# Mutating a minibinder against an ABC transporter ATPase

The starting design is a 94-residue, three-helix minibinder that rests mainly along its third helix on the target, the ATPase subunit of an ABC-type multidrug transport system from Actinomadura.

Target sequence: MNPEPADTTPPVTTTPAADGTIGGIAPSAAGPAAGPGADGGRSGTGADEHASPALRVAAEGLTLRGARGPVFQDVSFSVPAGELAVISGVAGTGRTSLLLTLGGRMKPTSGTATVGDLELPGRLRAVQRVTSLGVVANVTDLDPTLTVREHLSEALDLREGLFGRWRGRGDRIRRALERVGLDVAPGTFAQDLLPDETQLLGAAIGLTGAPGVLLLDDVDEGLPPARQRALWERLRAVADSGATVLATCHDPEPAEGLARHVLILPDPRDALLEETSR

Starting design: MEELIREYERIMEEFKRELRKLIREKRGPEEYREVAERFRRAMEETLAKLEEELRRYVEGSPEGEEAVRRFRKRAYRLLDRVIEQAYILFKWNQ

In silico complex, binder last:
């Protein structure tokens, strides 16, 4: 009996602020015993800001097949909590699909992964709640007509409701920008950001959810080489501040010495050729 | 104002409950659209009342009118984002 190919169509475009934030909608594991995690009213106090543990990520034989064959195949790796990992590959090697799979937003065809103690594919919604996407083209795009401040305010609105905790919003936005090292005026429109600034805003938005894992896609896209190293230094600082960061890119060389784990995704056609020659 | 805020929150919780039911029962996209349309209509109605109350509170000053416009922009964008996220979750569980 052949399993049906997974749906590899990316989700409808949204913003990083919207991705994964409605965590109480899907059926979930029994609520935490102590301090009920009321869904929309999750305890988003300053304690969460300091108490969000980074989560390890591992995969064993992780495979995603589409209608036209494998998107990625037989991916295995392990990333300790709180580290920066680089996932590199040329176009068409399934980098985005791998990130979405590790975030519980795509179901793998076979193999397993773990995010902290949560196993995929069995715990998709639970993994969604502890992982955040940055900017992922055609999945989570920034709105060019919003400012940096407006993007971060919307992220907080999604987590806390339109009428949620207002105290200290300005300070929380400022600290989110400082955490990622985004040095622009908060009134800057997203359309006026450079590619690395766009990635850093996406990371800051993702961090408002205090995720155990931050997932960043194609971080070197459109970025001149002179700015790539500095971006990786900022992403390393984000990881050091208490998040596991998985970032995809085309060229891993500028991250040399900053990431302790580098995964090179093989071309799926090379993996197919290897199988047939055995 | 507080009563309208509670109504907003109730509508949001009802939408979440209906979405979970659609997913649990493996219902189709037409049923999702019906639920989302009802949610949008109820929320737009409540947001319009909130906007009116806010406008009354700021008494028409130019600064107050700008604050009302910013509130409306935030609120309606958030509504769109909620529906977008719900659709993605629904599609994922098809």
């Amino acid at each position: 009996m052949n399993p049906e190919p997974a749906d590899t169509t990316p989700p409808v475009t949204t913003t990083p602020a919207a991705d994964g934030t409605i965590g109480g909608i899907a059926p979930s594991a029994a609520g935490p015993a102590a301090g009920p995690g009321a869904d929309g009213g999750r305890s988003g106090t300053g304690a969460d800001e300091h108490a969000s543990p980074a989560l390890r990520v591992a995969a064993e034989g992780l495979t995603l097949r589409g209608a036209r064959g494998p998107v990625f195949q037989d991916v295995s790796f392990s990333v300790p909590a709180g580290e920066l990992a680089v996932i590199s590959g040329v176009a068409g090697t399934g980098r985005t699909s791998l990130l979405l799979t590790l975030g519980g937003r795509m179901k793998p065809t076979s193999g397993t992964a773990t995010v902290g103690d949560l196993e995929l594919p069995g715990r998709l919604r639970a993994v969604q709640r502890v992982t955040s996407l940055g900017v992922v083209a055609n999945v989570t795009d920034l709105d060019p007509t919003l400012t940096v401040r407006e993007h971060l305010s919307e992220a907080l609105d999604l987590r806390e409701g339109l009428f949620g905790r207002w105290r200290g919003r300005g300070d929380r936005i400022r600290r989110a920008l400082e955490r990622v090292g985004l040095d622009v005026a908060p009134g800057t429109f997203a359309q006026d950001l450079l590619p690395d600034e766009t990635q850093l805003l996406g990371a800051a938005i993702g961090l408002t959810g205090a995720p155990g894992v931050l997932l960043l896609d194609d971080v070197d896209e459109g970025l001149p080489p002179a700015r790539q190293r500095a971006l990786w230094e900022r992403l390393r600082a984000v990881a050091d501040s208490g998040a596991t960061v998985l970032a995809t890119c085309h060229d891993p060389e500028p991250a040399e010495g900053l990431a302790r784990h580098v995964l090179i995704l093989p071309d799926p056609r090379d993996a197919l050729l290897e199988e047939t020659s055995r | 104002m507080e009563e309208l805020i509670r109504e907003y929150e109730r509508i949001m919780e009802e939408f979440k409950r209906e979405l979970r039911k659609l997913i649990r029962e493996k219902r189709g996209p037409e049923e999702y659209r019906e639920v989302a349309e009802r949610f949008r209509r109820a929320m737009e109605e409540t947001l319009a009342k909130l906007e009116e109350e806010l406008r009354r509170y700021v008494e028409g000053s130019p600064e107050g009118e700008e604050a009302v416009r910013r509130f409306r922009k935030r609120a309606y964008r958030l509504l769109d984002r909620v529906i977008e996220q719900a659709y993605i979750l629904f599609k994922w569980n098809q």

On that helix, Arg74, Arg77 and Arg81 form salt bridges with an acidic patch comprising the target's Asp143, Glu154 and Asp157. The binder's Tyr8 and Phe71 cover the target's hydrophobic Leu162 and Phe163. All complexes here are modelled, so structures and outcomes alike are predictions rather than measurements.

Each new design is made from, and compared with, the best so far, called the working design. Only improvements are carried forward.

## Glutamate in place of Leu89

True or false: this design would outperform the starting design in binding the target.

Prediction: True, it would outperform it. On helix 3, leucine rests against the target's Ala26. Glutamate instead meets the target's Thr21 and hydrogen-bonds to the backbone of Ile22 and Gly23, probably because a carboxylate suits this loop's exposed amides. The binder shifts, and its Asn93 gains a hydrogen bond to the target's Gln128. Glu89 joins the working design.

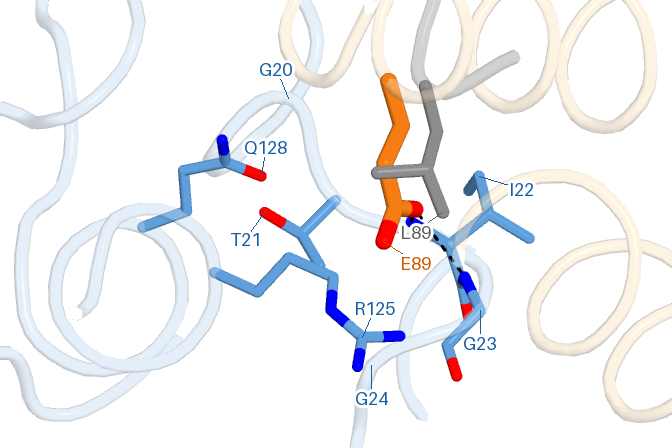
Glutamate (orange) in place of Leu89 (gray), with target residues including Thr21, Ile22 and Gly23 in blue. In every panel, a dashed line is a polar contact in that particular model; some don't hold up in repeat predictions, and the text doesn't count them.

## Leucine in place of Lys16, glutamine in place of Asn93

Suppose someone made both mutations. Would that be an upgrade for binding?

Prediction: No, a large downgrade. On helix 1, Lys16 only grazes the target, whereas leucine lies against its Ile25 and Pro27. However, the longer Gln93 loses asparagine's hydrogen bond to the target's Gln128 and most of its contact with Arg125, and the binder moves. This design cannot separate the two effects.

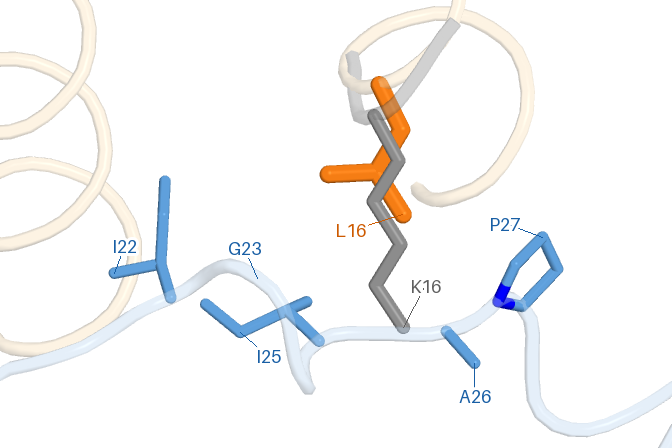
Leucine in place of Lys16, near the target's Ile22, Ile25 and Pro27.

## Asparagine in place of Glu9, leucine in place of Gln85

What is the binding outcome of this pair?

Prediction: No meaningful shift. Neither residue at binder position 9 contacts the target consistently. Leu85 reaches the target's Ile25 and Leu158, where glutamine made only glancing contacts elsewhere, but the binder repositions and the added hydrophobic contact brings no net gain.

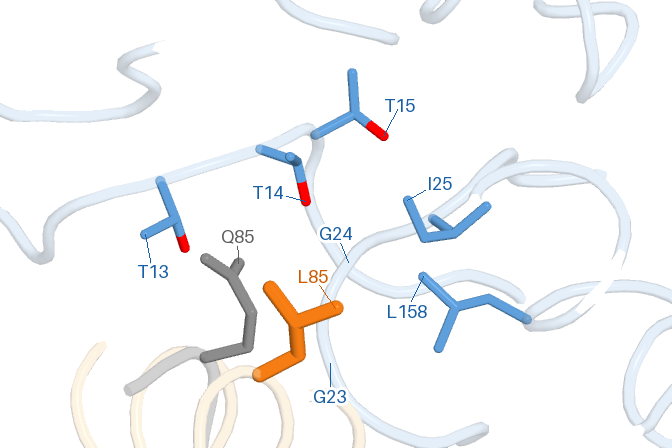
Leucine in place of Gln85, near the target's Thr15, Ile25 and Leu158.

## Tyrosine in place of Arg20, phenylalanine in place of Leu78

True or false: this design would bind better than the working design.

Prediction: True, it would. Arg20 merely brushes the target's Arg125, while tyrosine lies against both Arg125 and Ile22 and hydrogen-bonds to the Gly23 backbone. Phe78 keeps leucine's contacts with the target's Asp157, Leu158 and Leu162 and adds Ile25. The rings plausibly fill the interface better, though neither can be credited alone. Both join the working design.

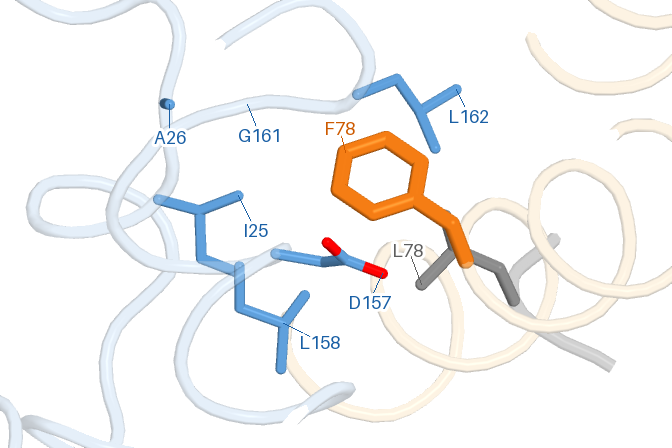
Phenylalanine in place of Leu78, near the target's Ile25, Asp157, Leu158 and Leu162.

## Leucine in place of Lys16, glutamine in place of Asn93, revisited

Suppose this pair is swapped in alongside Tyr20 and Phe78. Would that be an upgrade?

Prediction: No, a large downgrade. Lys16 now hydrogen-bonds to the backbone of the target's Ile25, which leucine's side chain cannot do. Gln93 again lacks the bond to the target's Gln128. Losing two polar anchors likely explains the result.

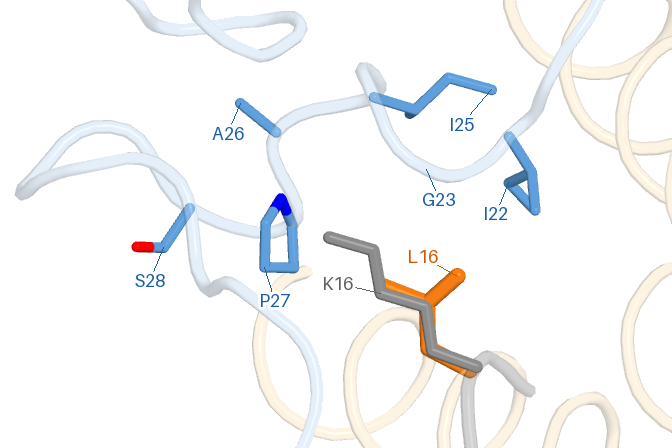
Leucine in place of Lys16, beside the target's Ile22, Ile25 and Pro27.

## Leucine in place of Trp92

What does this mutation do to binding?

Prediction: A reduction. Near the end of helix 3, either residue touches the target's Arg105, but a broad indole ring probably suits arginine's flat, charged group better. The binder also shifts, and its Lys16 loses the hydrogen bond to the target's backbone.

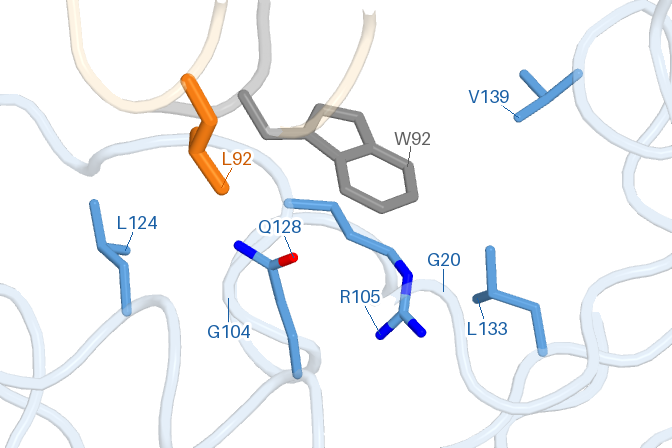
Leucine in place of Trp92, near the target's Arg105 and Val139.

## Leucine in place of both Lys16 and Gln85

True or false: this design would outperform the working design in binding.

Prediction: False, it would underperform by far. Leu16 still touches the target's Ile22 but cannot bond to the Ile25 backbone, while binder position 85 trades the target's Ile25 for Leu158. Since Leu85 was tolerated in an earlier pairing, suspicion falls on Leu16.

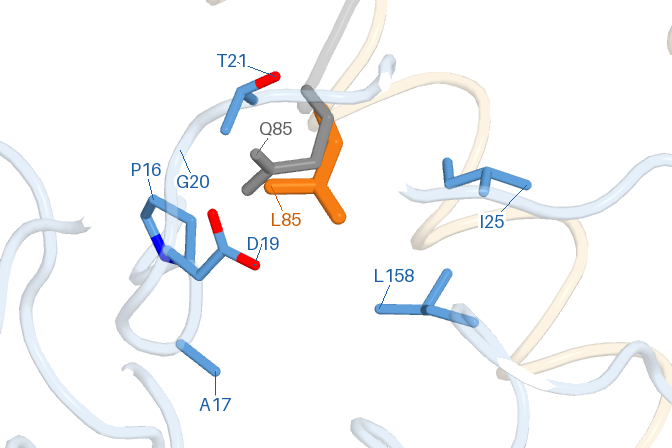
Leucine in place of Gln85, beside the target's Ile25 and Leu158.

## Threonine in place of Tyr20, tyrosine in place of Arg81

Suppose someone swapped in these two. Would binding get an upgrade?

Prediction: No, a steep downgrade. Thr20 hydrogen-bonds to the target's Arg125 but gives up Ile22 and Gly23. Tyr81 retains contact with the target's Leu158, yet loses Thr15 and, being uncharged, the salt bridge to Glu154. The binder shifts, and either mutation could be responsible.

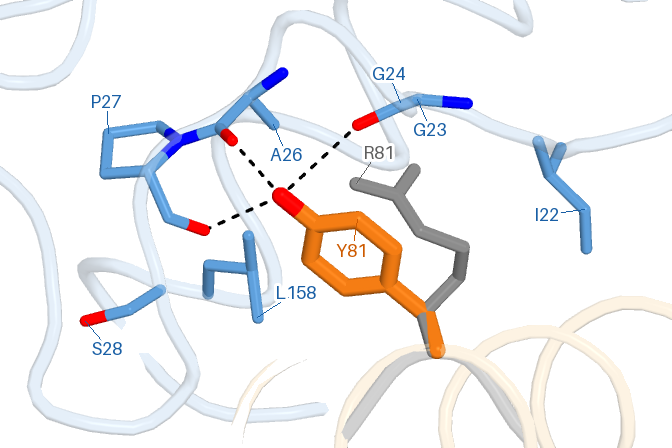
Tyrosine in place of Arg81, with the old binder overlaid on the new pose, near the target's Ile22, Pro27 and Leu158.

## Threonine in place of Pro29

What is the binding outcome here?

Prediction: A large reduction. Neither residue at this helix 2 position keeps contact with the target, so local contacts do not explain it. The binder's Lys16 and Tyr20 both lose their hydrogen bonds to the target's backbone, perhaps because proline helps set the placement of helix 1.

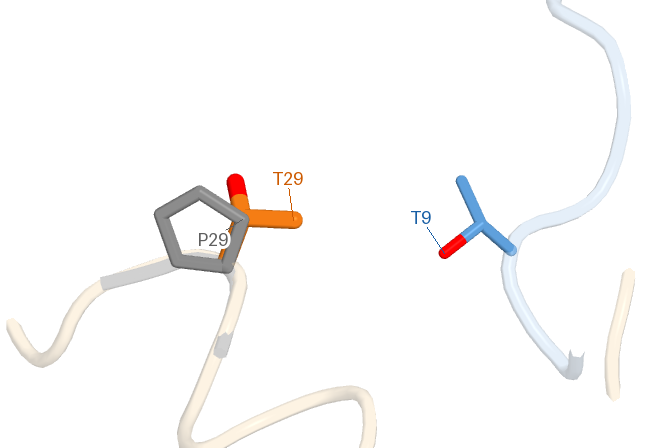
Threonine in place of Pro29, shown with the target's Thr9.

## Leucine in place of Lys16

True or false: this mutation alone would improve on the working design's binding.

Prediction: False, it would underperform. Contact with the target's Ile22 survives, but the hydrogen bond to the Ile25 backbone disappears. Leucine apparently mimics lysine's hydrocarbon stem without replacing the work of its amino group.

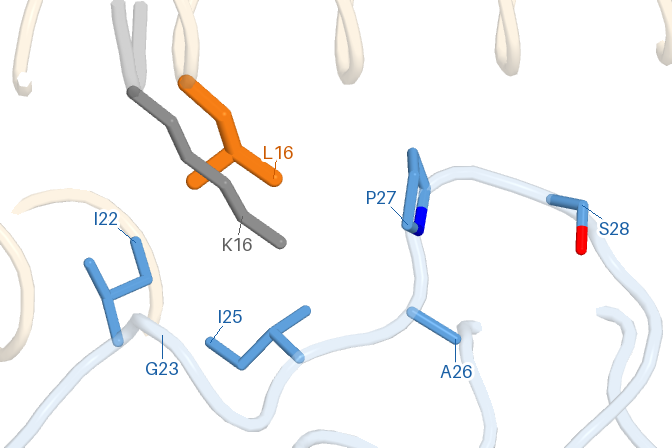
Leucine in place of Lys16, with the target's Ile22, Gly23 and Ile25.

## Glutamine in place of Asn93

Suppose only this mutation is made. Would that be an upgrade?

Prediction: No, a downgrade. Asparagine sits against the target's Arg125 and hydrogen-bonds to Gln128, whereas glutamine only skims both and the binder moves. The amide is the same, so side-chain length is the likely issue. Leu16 and Gln93 thus each carry a cost alone.

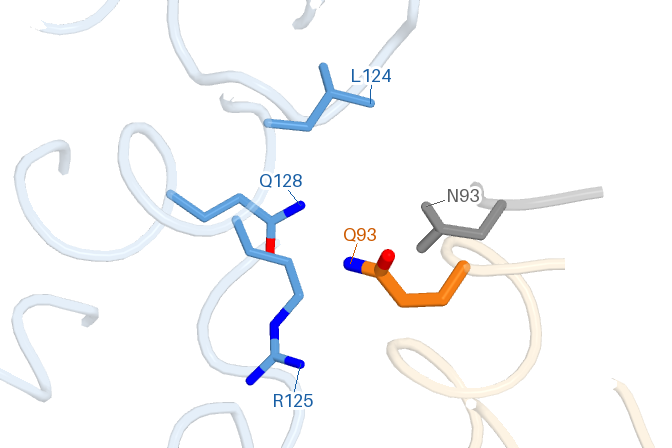
Glutamine in place of Asn93, near the target's Leu124, Arg125 and Gln128.

## Lysine in place of Leu19

How does binding respond to this mutation?

Prediction: With a reduction. Leucine on helix 1 leans on the target's Ile22, while lysine finds no lasting partner. The binder shifts, and its Lys16 and Tyr20 lose their hydrogen bonds to the target loop. A charge seems poorly suited to this hydrophobic spot.

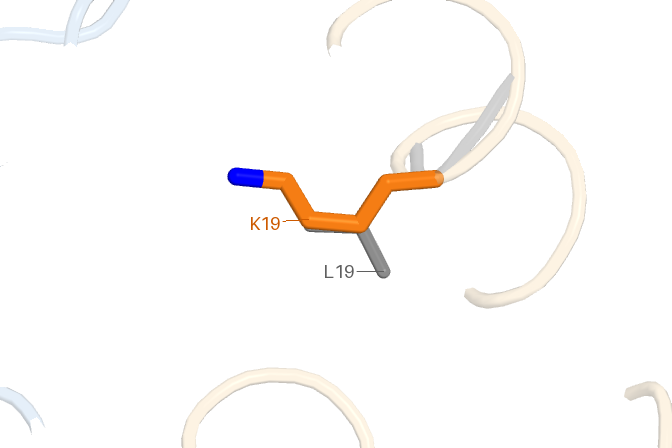
Lysine in place of Leu19, with the old binder overlaid on the new pose and no target residue near enough to draw.

## Methionine in place of Glu13, tryptophan in place of Lys16

True or false: this design would beat the working design at binding.

Prediction: False, it would fall far short. Met13 loses glutamate's faint contact with the target's Pro27. Trp16 gives up the target's Ile22 and Ile25 and just grazes Ala34 as the binder repositions. The ring may be too bulky here, although its effect is not isolated.

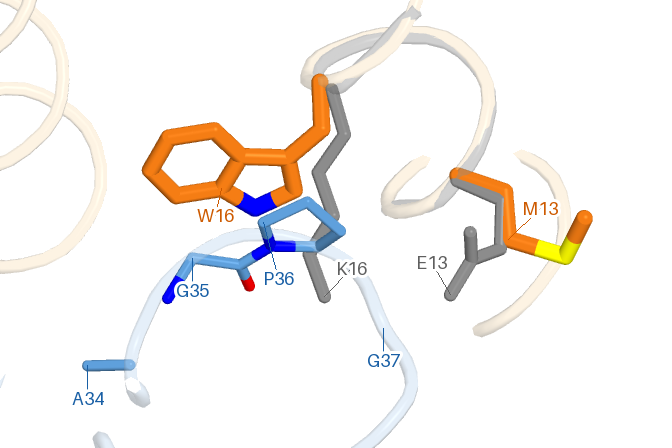
Tryptophan in place of Lys16 and methionine in place of Glu13, with the old binder overlaid on the new pose, near the target's Ala34 to Gly37.

## Isoleucine in place of Phe78

Suppose someone swapped in isoleucine here. Would that be an upgrade?

Prediction: No, a large downgrade. Isoleucine still touches the target's Asp157 and Leu158 but no longer reaches Ile25 or Leu162. The shorter, branched side chain apparently cannot span the space as the ring does.

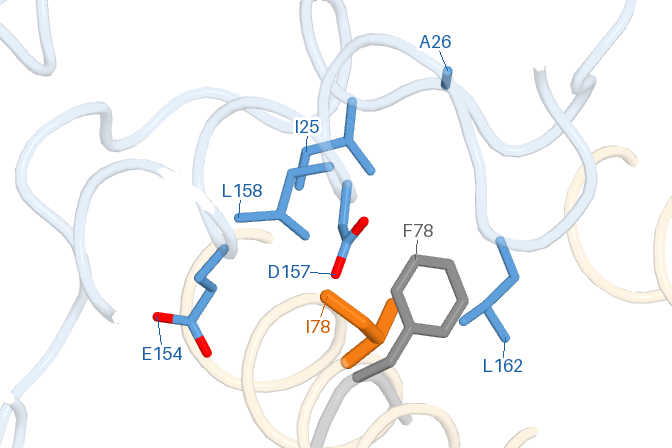
Isoleucine in place of Phe78, near the target's Ile25, Asp157, Leu158 and Leu162.

## What this target wants from a binder

The best design overall has tyrosine in place of Arg20, phenylalanine in place of Leu78 and glutamate in place of Leu89. It is predicted to bind far better than the start, with a confidently modelled interface.

Final design: MEELIREYERIMEEFKRELYKLIREKRGPEEYREVAERFRRAMEETLAKLEEELRRYVEGSPEGEEAVRRFRKRAYRFLDRVIEQAYIEFKWNQ

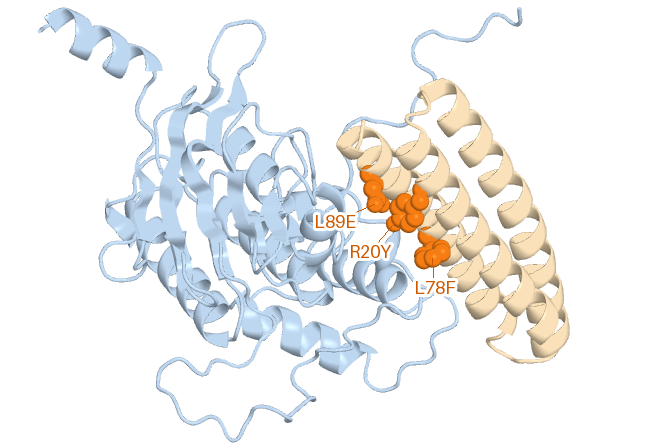
The final complex, with the target pale blue, the binder pale orange and the side chains that differ from the start as orange spheres.

The predictions favor a binder that holds the target's Thr21 to Ile25 stretch in two ways: Lys16, Tyr20 and Glu89 hydrogen-bond to its backbone, while hydrophobic Leu19 and aromatic Phe78 cover its isoleucines. On the binder's third helix, they favor keeping arginines opposite the acidic patch, a broad ring at 92 and a short amide at 93.

They disfavor hydrophobic replacements for the binder's Lys16, a positive charge at 19, smaller aliphatic side chains at 78 or 92, and a longer amide at 93. They also favor retaining the binder's Pro29, even though it makes no lasting contact with the target.